Designing a Minibinder for a Clostridioides Phage Protein

The target is a phage protein from Clostridioides, or possibly one domain of it.

Target sequence: MNKIQKDKVDKYKNILKRLDNAEAYYNQLDDSKFKDIEKSSAYITLCNLIKEAGELYIELKEENIMVSRWN

Starting binder sequence: DDEDEDEDSRRLLRRFKKVIPPILDLMDYFAKKRSSSSKDTSKDDKKQPKLLGKVIKFFKLLDKPDDEEDAEDALDKLEKLVKELQ

Backbone model:
């Protein structure tokens, strides 16, 4: 695996970590914060992360980089 | 070099590529519905988190190298939910 491919894998893992954090934050807003503005912003952040994760997953699979076997 | 293994991965990727555009459309639809209308229903509040939950669950399963069968099951459920919401 070359450096460019390794950088894509690292980016994908970073996005999954950010997605997990964004989900946790989104769920917290139901109990402790003003719902309409902050929840809409957190939702948009989740949508963007999901889009980026999907695009990277497709790129990695098309390059035959098996993220499920990666580690 | 193992085409059986590659074929399963390509089939899963093909299914995922087909489901991504409708997921993005649904997420955009829910975002526009919240901002352009004051009409919120408990059904829309329930459907939006359910879709988000299944998409996030799918990506978390892809992060685990030993859960390819669980990833396929999660994709099945995600495809079913997308069709239900369309």
């Amino acid at each position: 695996m070359n450096k460019i491919q390794k950088d894509k894998v690292d980016k994908y893992k970073n996005i999954l970590k950010r997605l997990d954090n964004a989900e946790a934050y989104y769920n917290q807003l139901d109990d402790s914060k003003f719902k309409d503005i902050e929840k809409s912003s957190a939702y948009i952040t989740l949508c963007n992360l999901i889009k980026e994760a999907g695009e990277l997953y497709i790129e990695l699979k098309e390059e035959n980089i098996m993220v499920s076997r990666w580690n | 070099d193992d085409e059986d293994e590659d074929e399963d991965s390509r089939r899963l990727l093909r299914r995922f590529k087909k489901v991504i555009p409708p997921i993005l459309d649904l997420m955009d639809y829910f975002a526009k519905k919240r901002s352009s209308s004051s009409k919120d229903t408990s059904k829309d509040d329930k459907k939006q988190p359910k879709l988000l939950g299944k998409v996030i669950k799918f990506f978390k399963l892809l992060d685990k190298p030993d859960d390819e069968e669980d990833a396929e099951d999660a994709l099945d459920k995600l495809e079913k939910l997308v069709k239900e919401l369309q």

All structures and changes in binding described here are computed predictions, and none has been checked by experiment.

Mutant 1. M27L replaces a methionine in the binder's first helix. The starting design has no reliable pose, so the methionine has no known partners. Predicted binding is essentially unchanged. The mutant also lacks a dependable pose, and the starting design remains the running best.

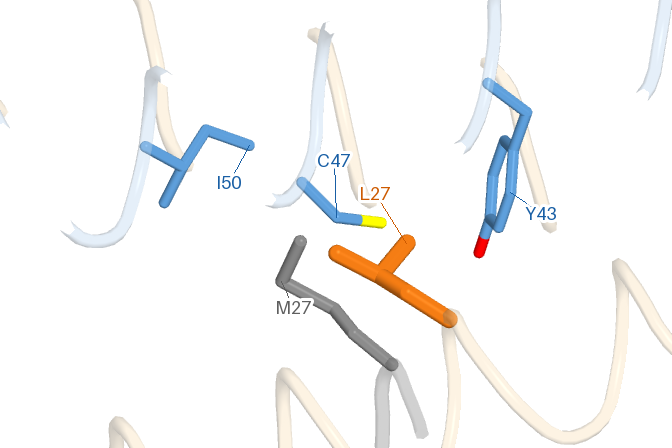
Binder mutation M27L near target Y43, C47 and I50, with the old side chain in gray, the new one in orange and target residues in blue. Dashes in these pictures mark polar contacts in a single prediction; the text follows the consensus of the predictions, so the two can differ.

Mutant 2. F30A removes an aromatic ring from the same helix, again with no contacts to go by. The modelled interface neither improves nor deteriorates. The pose stays uncertain, so little can be learned about the ring, and the mutation is dropped.

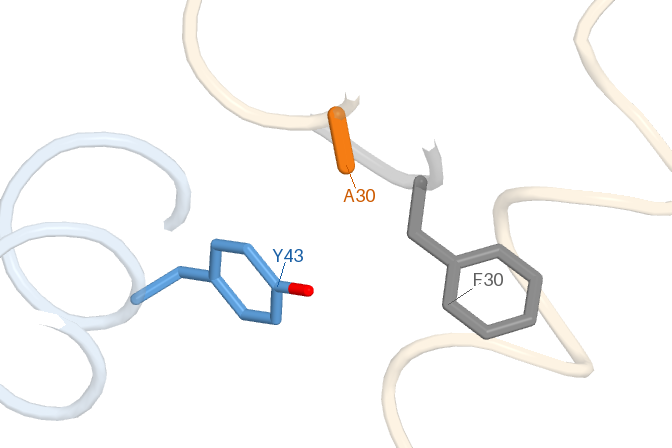
Binder mutation F30A, with target Y43.

Mutant 3. L52K/E68A adds a positive charge to the binder's second helix and removes a negative one from a loop. Neither original residue has assignable contacts. The pair is computed to be unfavorable. With the pose still unresolved, the loss cannot be traced to either mutation.

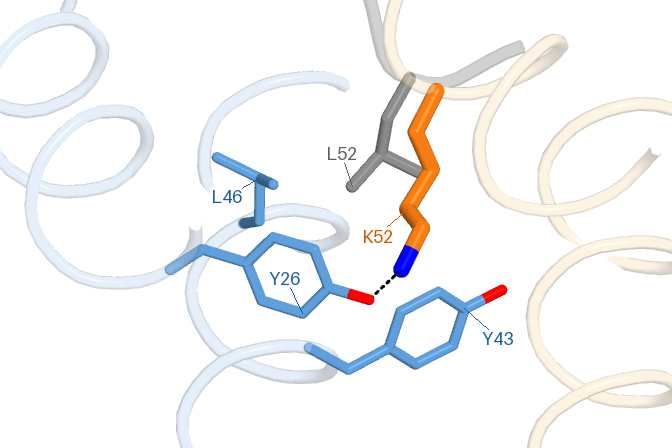
Binder mutation L52K, with target Y26, Y43 and L46.

Mutant 4. Q48A shortens a second-helix glutamine whose partners are likewise unknown. The mutation is predicted to boost binding and gives a new running best. A credible pose now emerges, with binder A48 against target F34 and Y43. A methyl group probably suits these aromatic rings better than a long, polar side chain does.

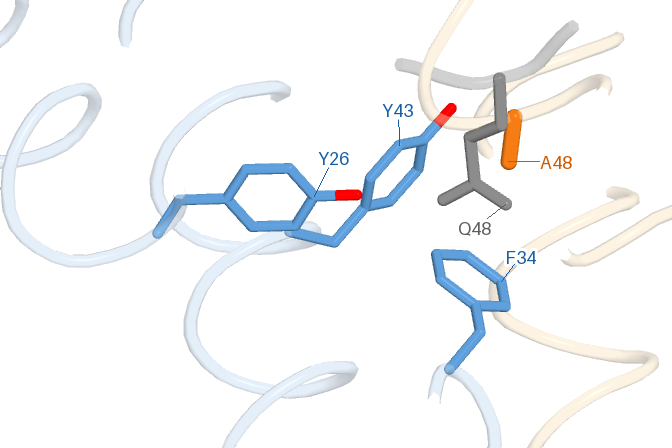
Binder mutation Q48A, with target Y26, F34 and Y43.

Mutant 5. A71E puts an acid in the binder's third helix, where alanine makes no consistent contact with the target. The modelled interface improves, and the mutation is retained. Binder E71 forms a hydrogen bond to target Y57 and a salt bridge with target K61, likely anchoring this helix. The pose also shifts: binder L13 reaches target E62 and binder M27 engages target Y43 and I50, while binder D45 and A48 leave target F34.

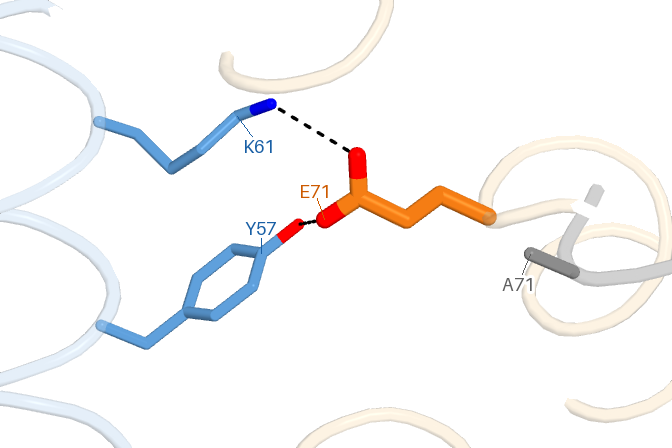
Binder mutation A71E, with target Y57 and K61.

Mutant 6. S42D/E84D alters the binder's second and third helices at positions that do not regularly touch the target. Predicted binding diminishes sharply. Neither aspartate finds a partner, and although binder L62 and D63 slip off target V67, the contacts offer no clear explanation.

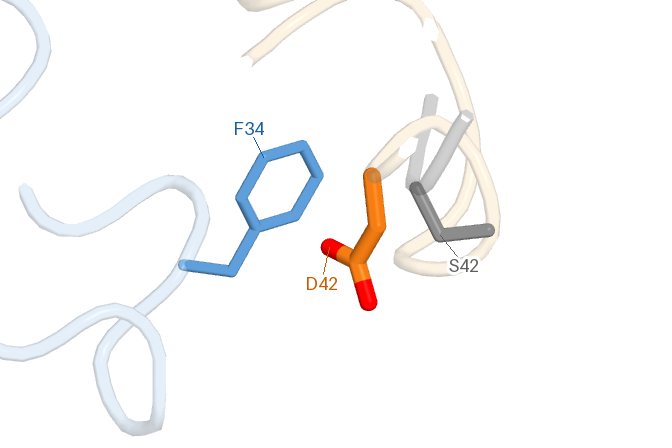
Binder mutation S42D, with target F34.

Mutant 7. G53D replaces a second-helix glycine that just grazes target E23. This is computed to be strongly unfavorable. Binder D53 now sits close to that glutamate, and repulsion between the acids is the likely cause, even though binder K60 gains a salt bridge with it.

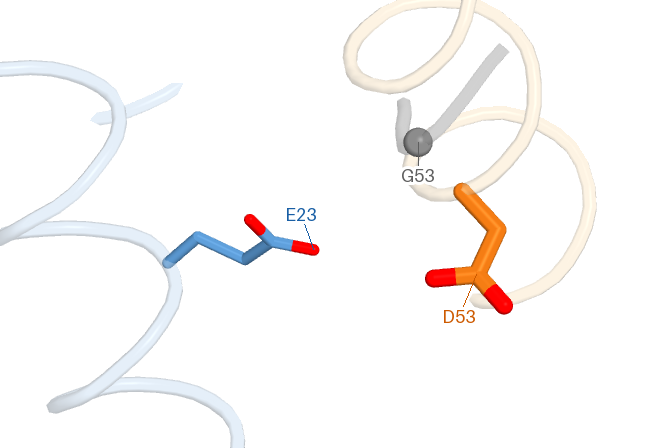
Binder mutation G53D, with target E23.

Mutant 8. I23M changes a first-helix isoleucine with no lasting target contact. The modelled interface deteriorates markedly. The methionine only brushes target I50, while the pose shifts and the backbone hydrogen bond between binder M27 and target Y43 disappears. Isoleucine may support the binder's own packing, and so position its neighbors indirectly.

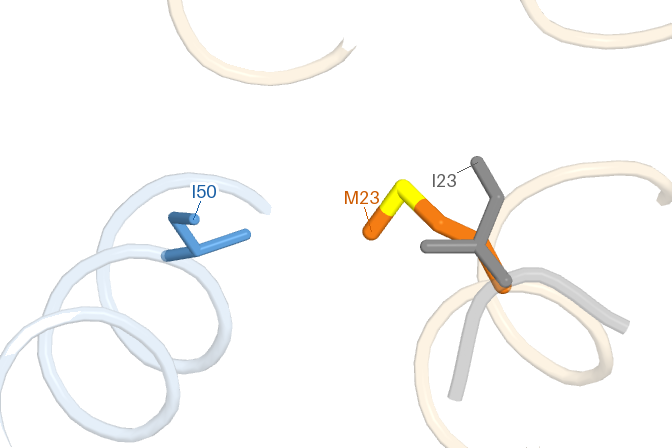
Binder mutation I23M, with target I50.

Mutant 9. K60L removes a second-helix lysine that forms a salt bridge with target D20. The mutation is predicted to diminish binding. The leucine rests on target L16, but binder F59 loses its backbone hydrogen bond to target Y12 and its packing on target I50. The new hydrophobic contact apparently does not make up for these losses and the missing charge pair.

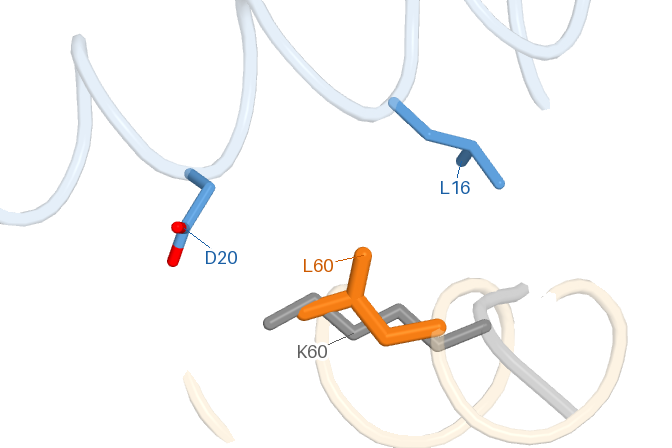
Binder mutation K60L, with target L16 and D20.

Mutant 10. Y29P/P49G changes a first-helix tyrosine with no persistent target contact and a second-helix proline that lies against target Y26. Together they are computed to be highly unfavorable. Binder P29 meets target Y43 and I44, and binder G49 hardly reaches target Y26. Binder A31 and L52 both lose target Y43. A proline could distort the first helix, but this mutant cannot separate the two effects.

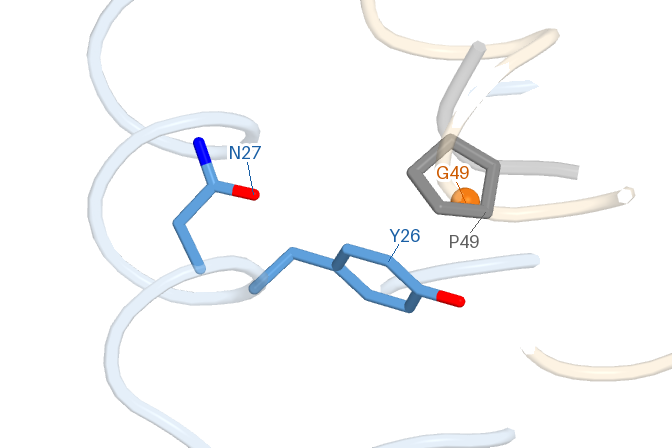
Binder mutation P49G, with target Y26 and N27.

Mutant 11. F58L replaces a second-helix phenylalanine that packs against target Y57. Predicted binding falls steeply. The leucine keeps no regular target contact, and the backbone hydrogen bond between binder M27 and target Y43 is lost. In this design, the smaller side chain seems unable to reach the tyrosine.

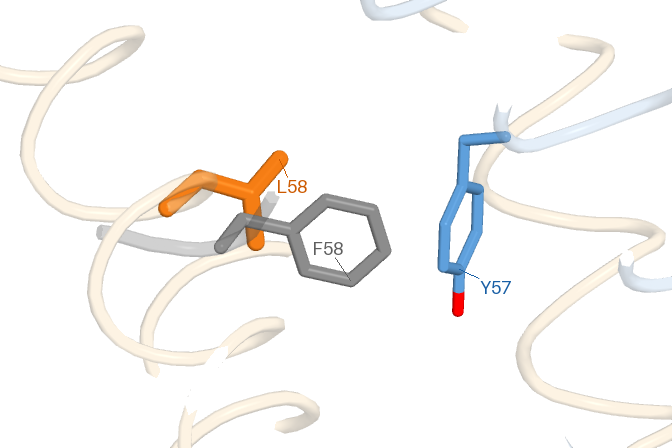
Binder mutation F58L, with target Y57.

Mutant 12. M27D introduces an acid where methionine now packs against target C47 and I50 and shares a backbone hydrogen bond with target Y43. The modelled interface deteriorates severely, and no reliable pose remains. Burying a charge against this nonpolar patch is probably costly. Leucine carried no such penalty in mutant 1, although that design had no settled pose to lose.

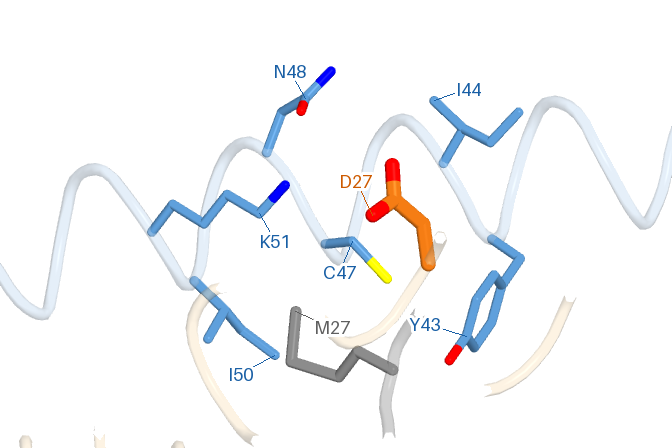
Binder mutation M27D laid onto the earlier design's pose, with target Y43, I44, C47, N48, I50 and K51.

Mutant 13. P49G, this time alone, removes the proline lying against target Y26. It is computed to be favorable and joins Q48A and A71E in the running best. The glycine only skims target Y26 and N27, but binder D45 gains a backbone hydrogen bond to target Y26, binder A48 meets target Y43, and binder M27 reaches target K51. Removing the rigid ring may let the second helix settle more closely. The loss in mutant 10 therefore probably came from Y29P, alone or in combination.

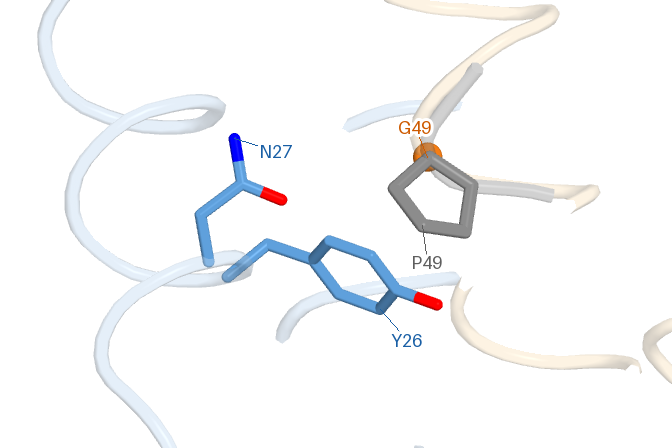
Binder mutation P49G, with target Y26 and N27.

Mutant 14. K60L returns in the design carrying G49, where the lysine still pairs with target D20. It is predicted to diminish binding greatly. The leucine makes only glancing contact with target L16 and D20, and binder F59 again loses its backbone hydrogen bond to target Y12. A loss in both backgrounds suggests that this position needs its positive charge.

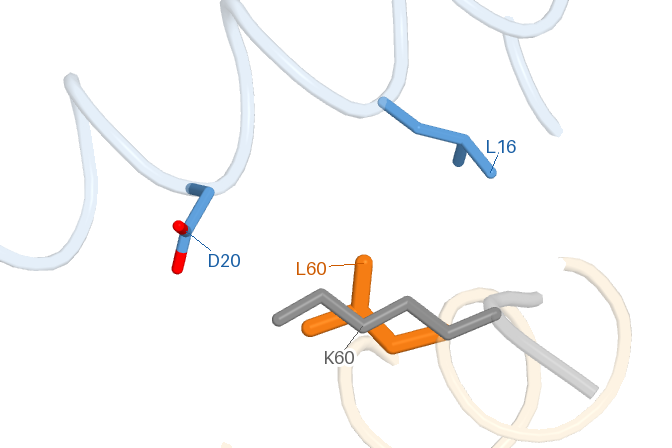
Binder mutation K60L, with target L16 and D20.

Mutant 15. L26A/K64Q changes a first-helix leucine and a loop lysine, which lightly touch target Y43 and S68, respectively. The modelled interface deteriorates substantially. The alanine keeps its faint contact and the glutamine has none, while the recently gained links to target Y26 and K51 vanish. Leucine may help hold the binder's shape, but neither mutation can be singled out.

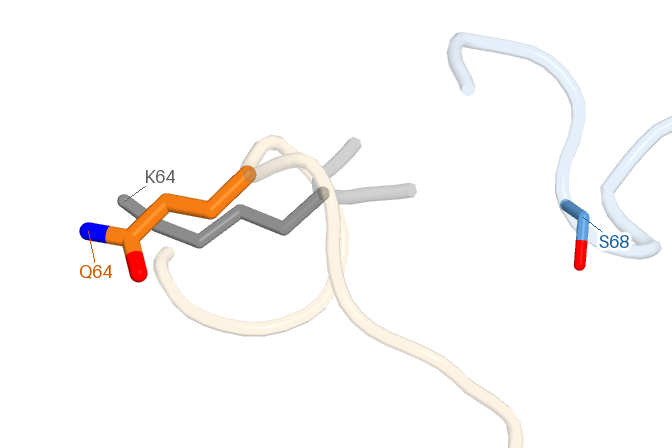
Binder mutation K64Q, with target S68.

Mutant 16. K17S shortens a first-helix lysine that packs against target I58 and forms a salt bridge with target E62. The change is computed to be very unfavorable. Serine scarcely reaches target I58, and binder L13 and F16 lose their hold on target E62 and I58, respectively. Lysine likely contributes through both its long hydrocarbon stem and its charged tip.

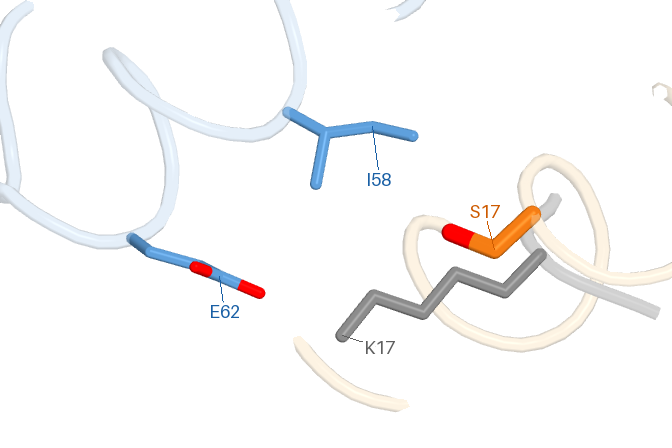
Binder mutation K17S, with target I58 and E62.

Mutant 17. D63V replaces a second-helix aspartate lying against target L16 and V67. The mutation is predicted to boost binding and is carried forward. Valine keeps those contacts and adds target Y12 and K13. A nonpolar side chain plausibly fits this largely hydrophobic patch without the cost of stripping water from a carboxylate.

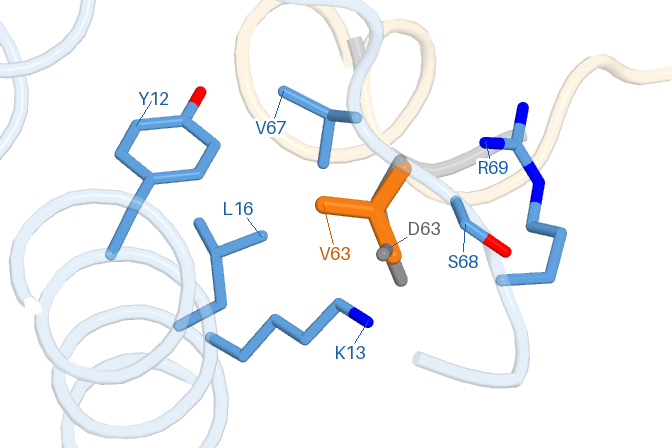
Binder mutation D63V, with target Y12, K13, L16, V67, S68 and R69.

Mutant 18. D45A/F58L changes two second-helix residues: the aspartate shares a backbone hydrogen bond with target Y26, and the phenylalanine packs against target Y57. The modelled interface improves, and both mutations are kept. Binder A45 retains the hydrogen bond and packs on target D31 and F34, while binder F30, S35 and T41 gain contacts along the same target loop. Removing an acid near target D31 may allow this closer approach. Binder L58 now reaches target Y57, unlike in mutant 11, so its effect seems to depend on context. Neither mutation was tested alone in this background, and the credit cannot be divided.

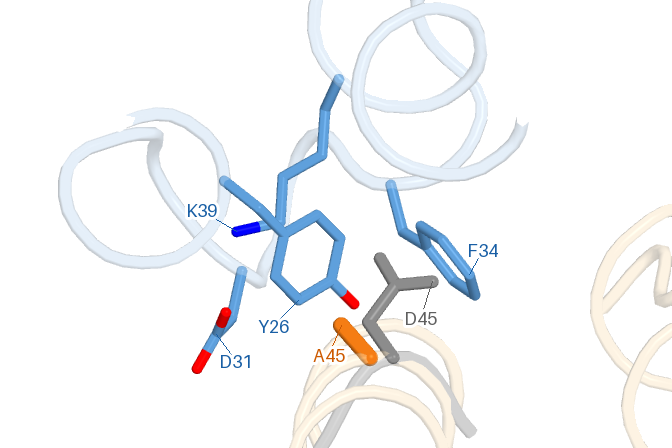
Binder mutation D45A, with target Y26, D31, F34 and K39.

The best design overall is mutant 18, which carries D45A/Q48A/P49G/F58L/D63V/A71E. It has a confidently modelled interface and is predicted to bind far better than the starting design.

Final binder sequence: DDEDEDEDSRRLLRRFKKVIPPILDLMDYFAKKRSSSSKDTSKDAKKAGKLLGKVIKLFKLLVKPDDEEDEEDALDKLEKLVKELQ

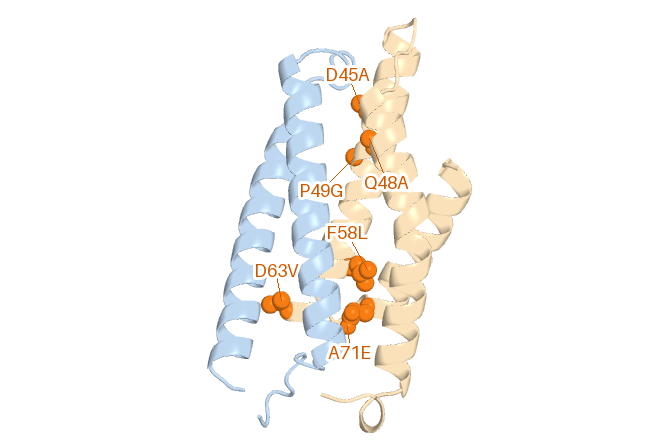
The final complex, with the target in pale blue, the binder in pale orange and side chains that differ from the start as orange spheres.

Against this target, the predictions favor a nonpolar center bordered by matched charges. Binder M27, L52, V55, I56 and F59 cover the helical surface around target Y43, C47 and I50, although most of these were not tested individually. Binder L58, F59 and L62 surround target Y57, and a hydrophobic residue at binder position 63 suits target Y12 and L16. Near target Y26, D31 and F34, small uncharged residues are preferred: alanine at binder position 48, glycine at 49 and, less certainly, alanine at 45.

At the edges, the predictions favor lysines at binder positions 17 and 60, facing target E62 and D20, and glutamate at 71, facing target Y57 and K61. They disfavor acids at binder positions 27 and 53, and probably proline at 29. They also argue for keeping binder I23 and for caution with F58L outside its final context. Even a residue that hardly touches the target can change how the rest of the modelled interface fits.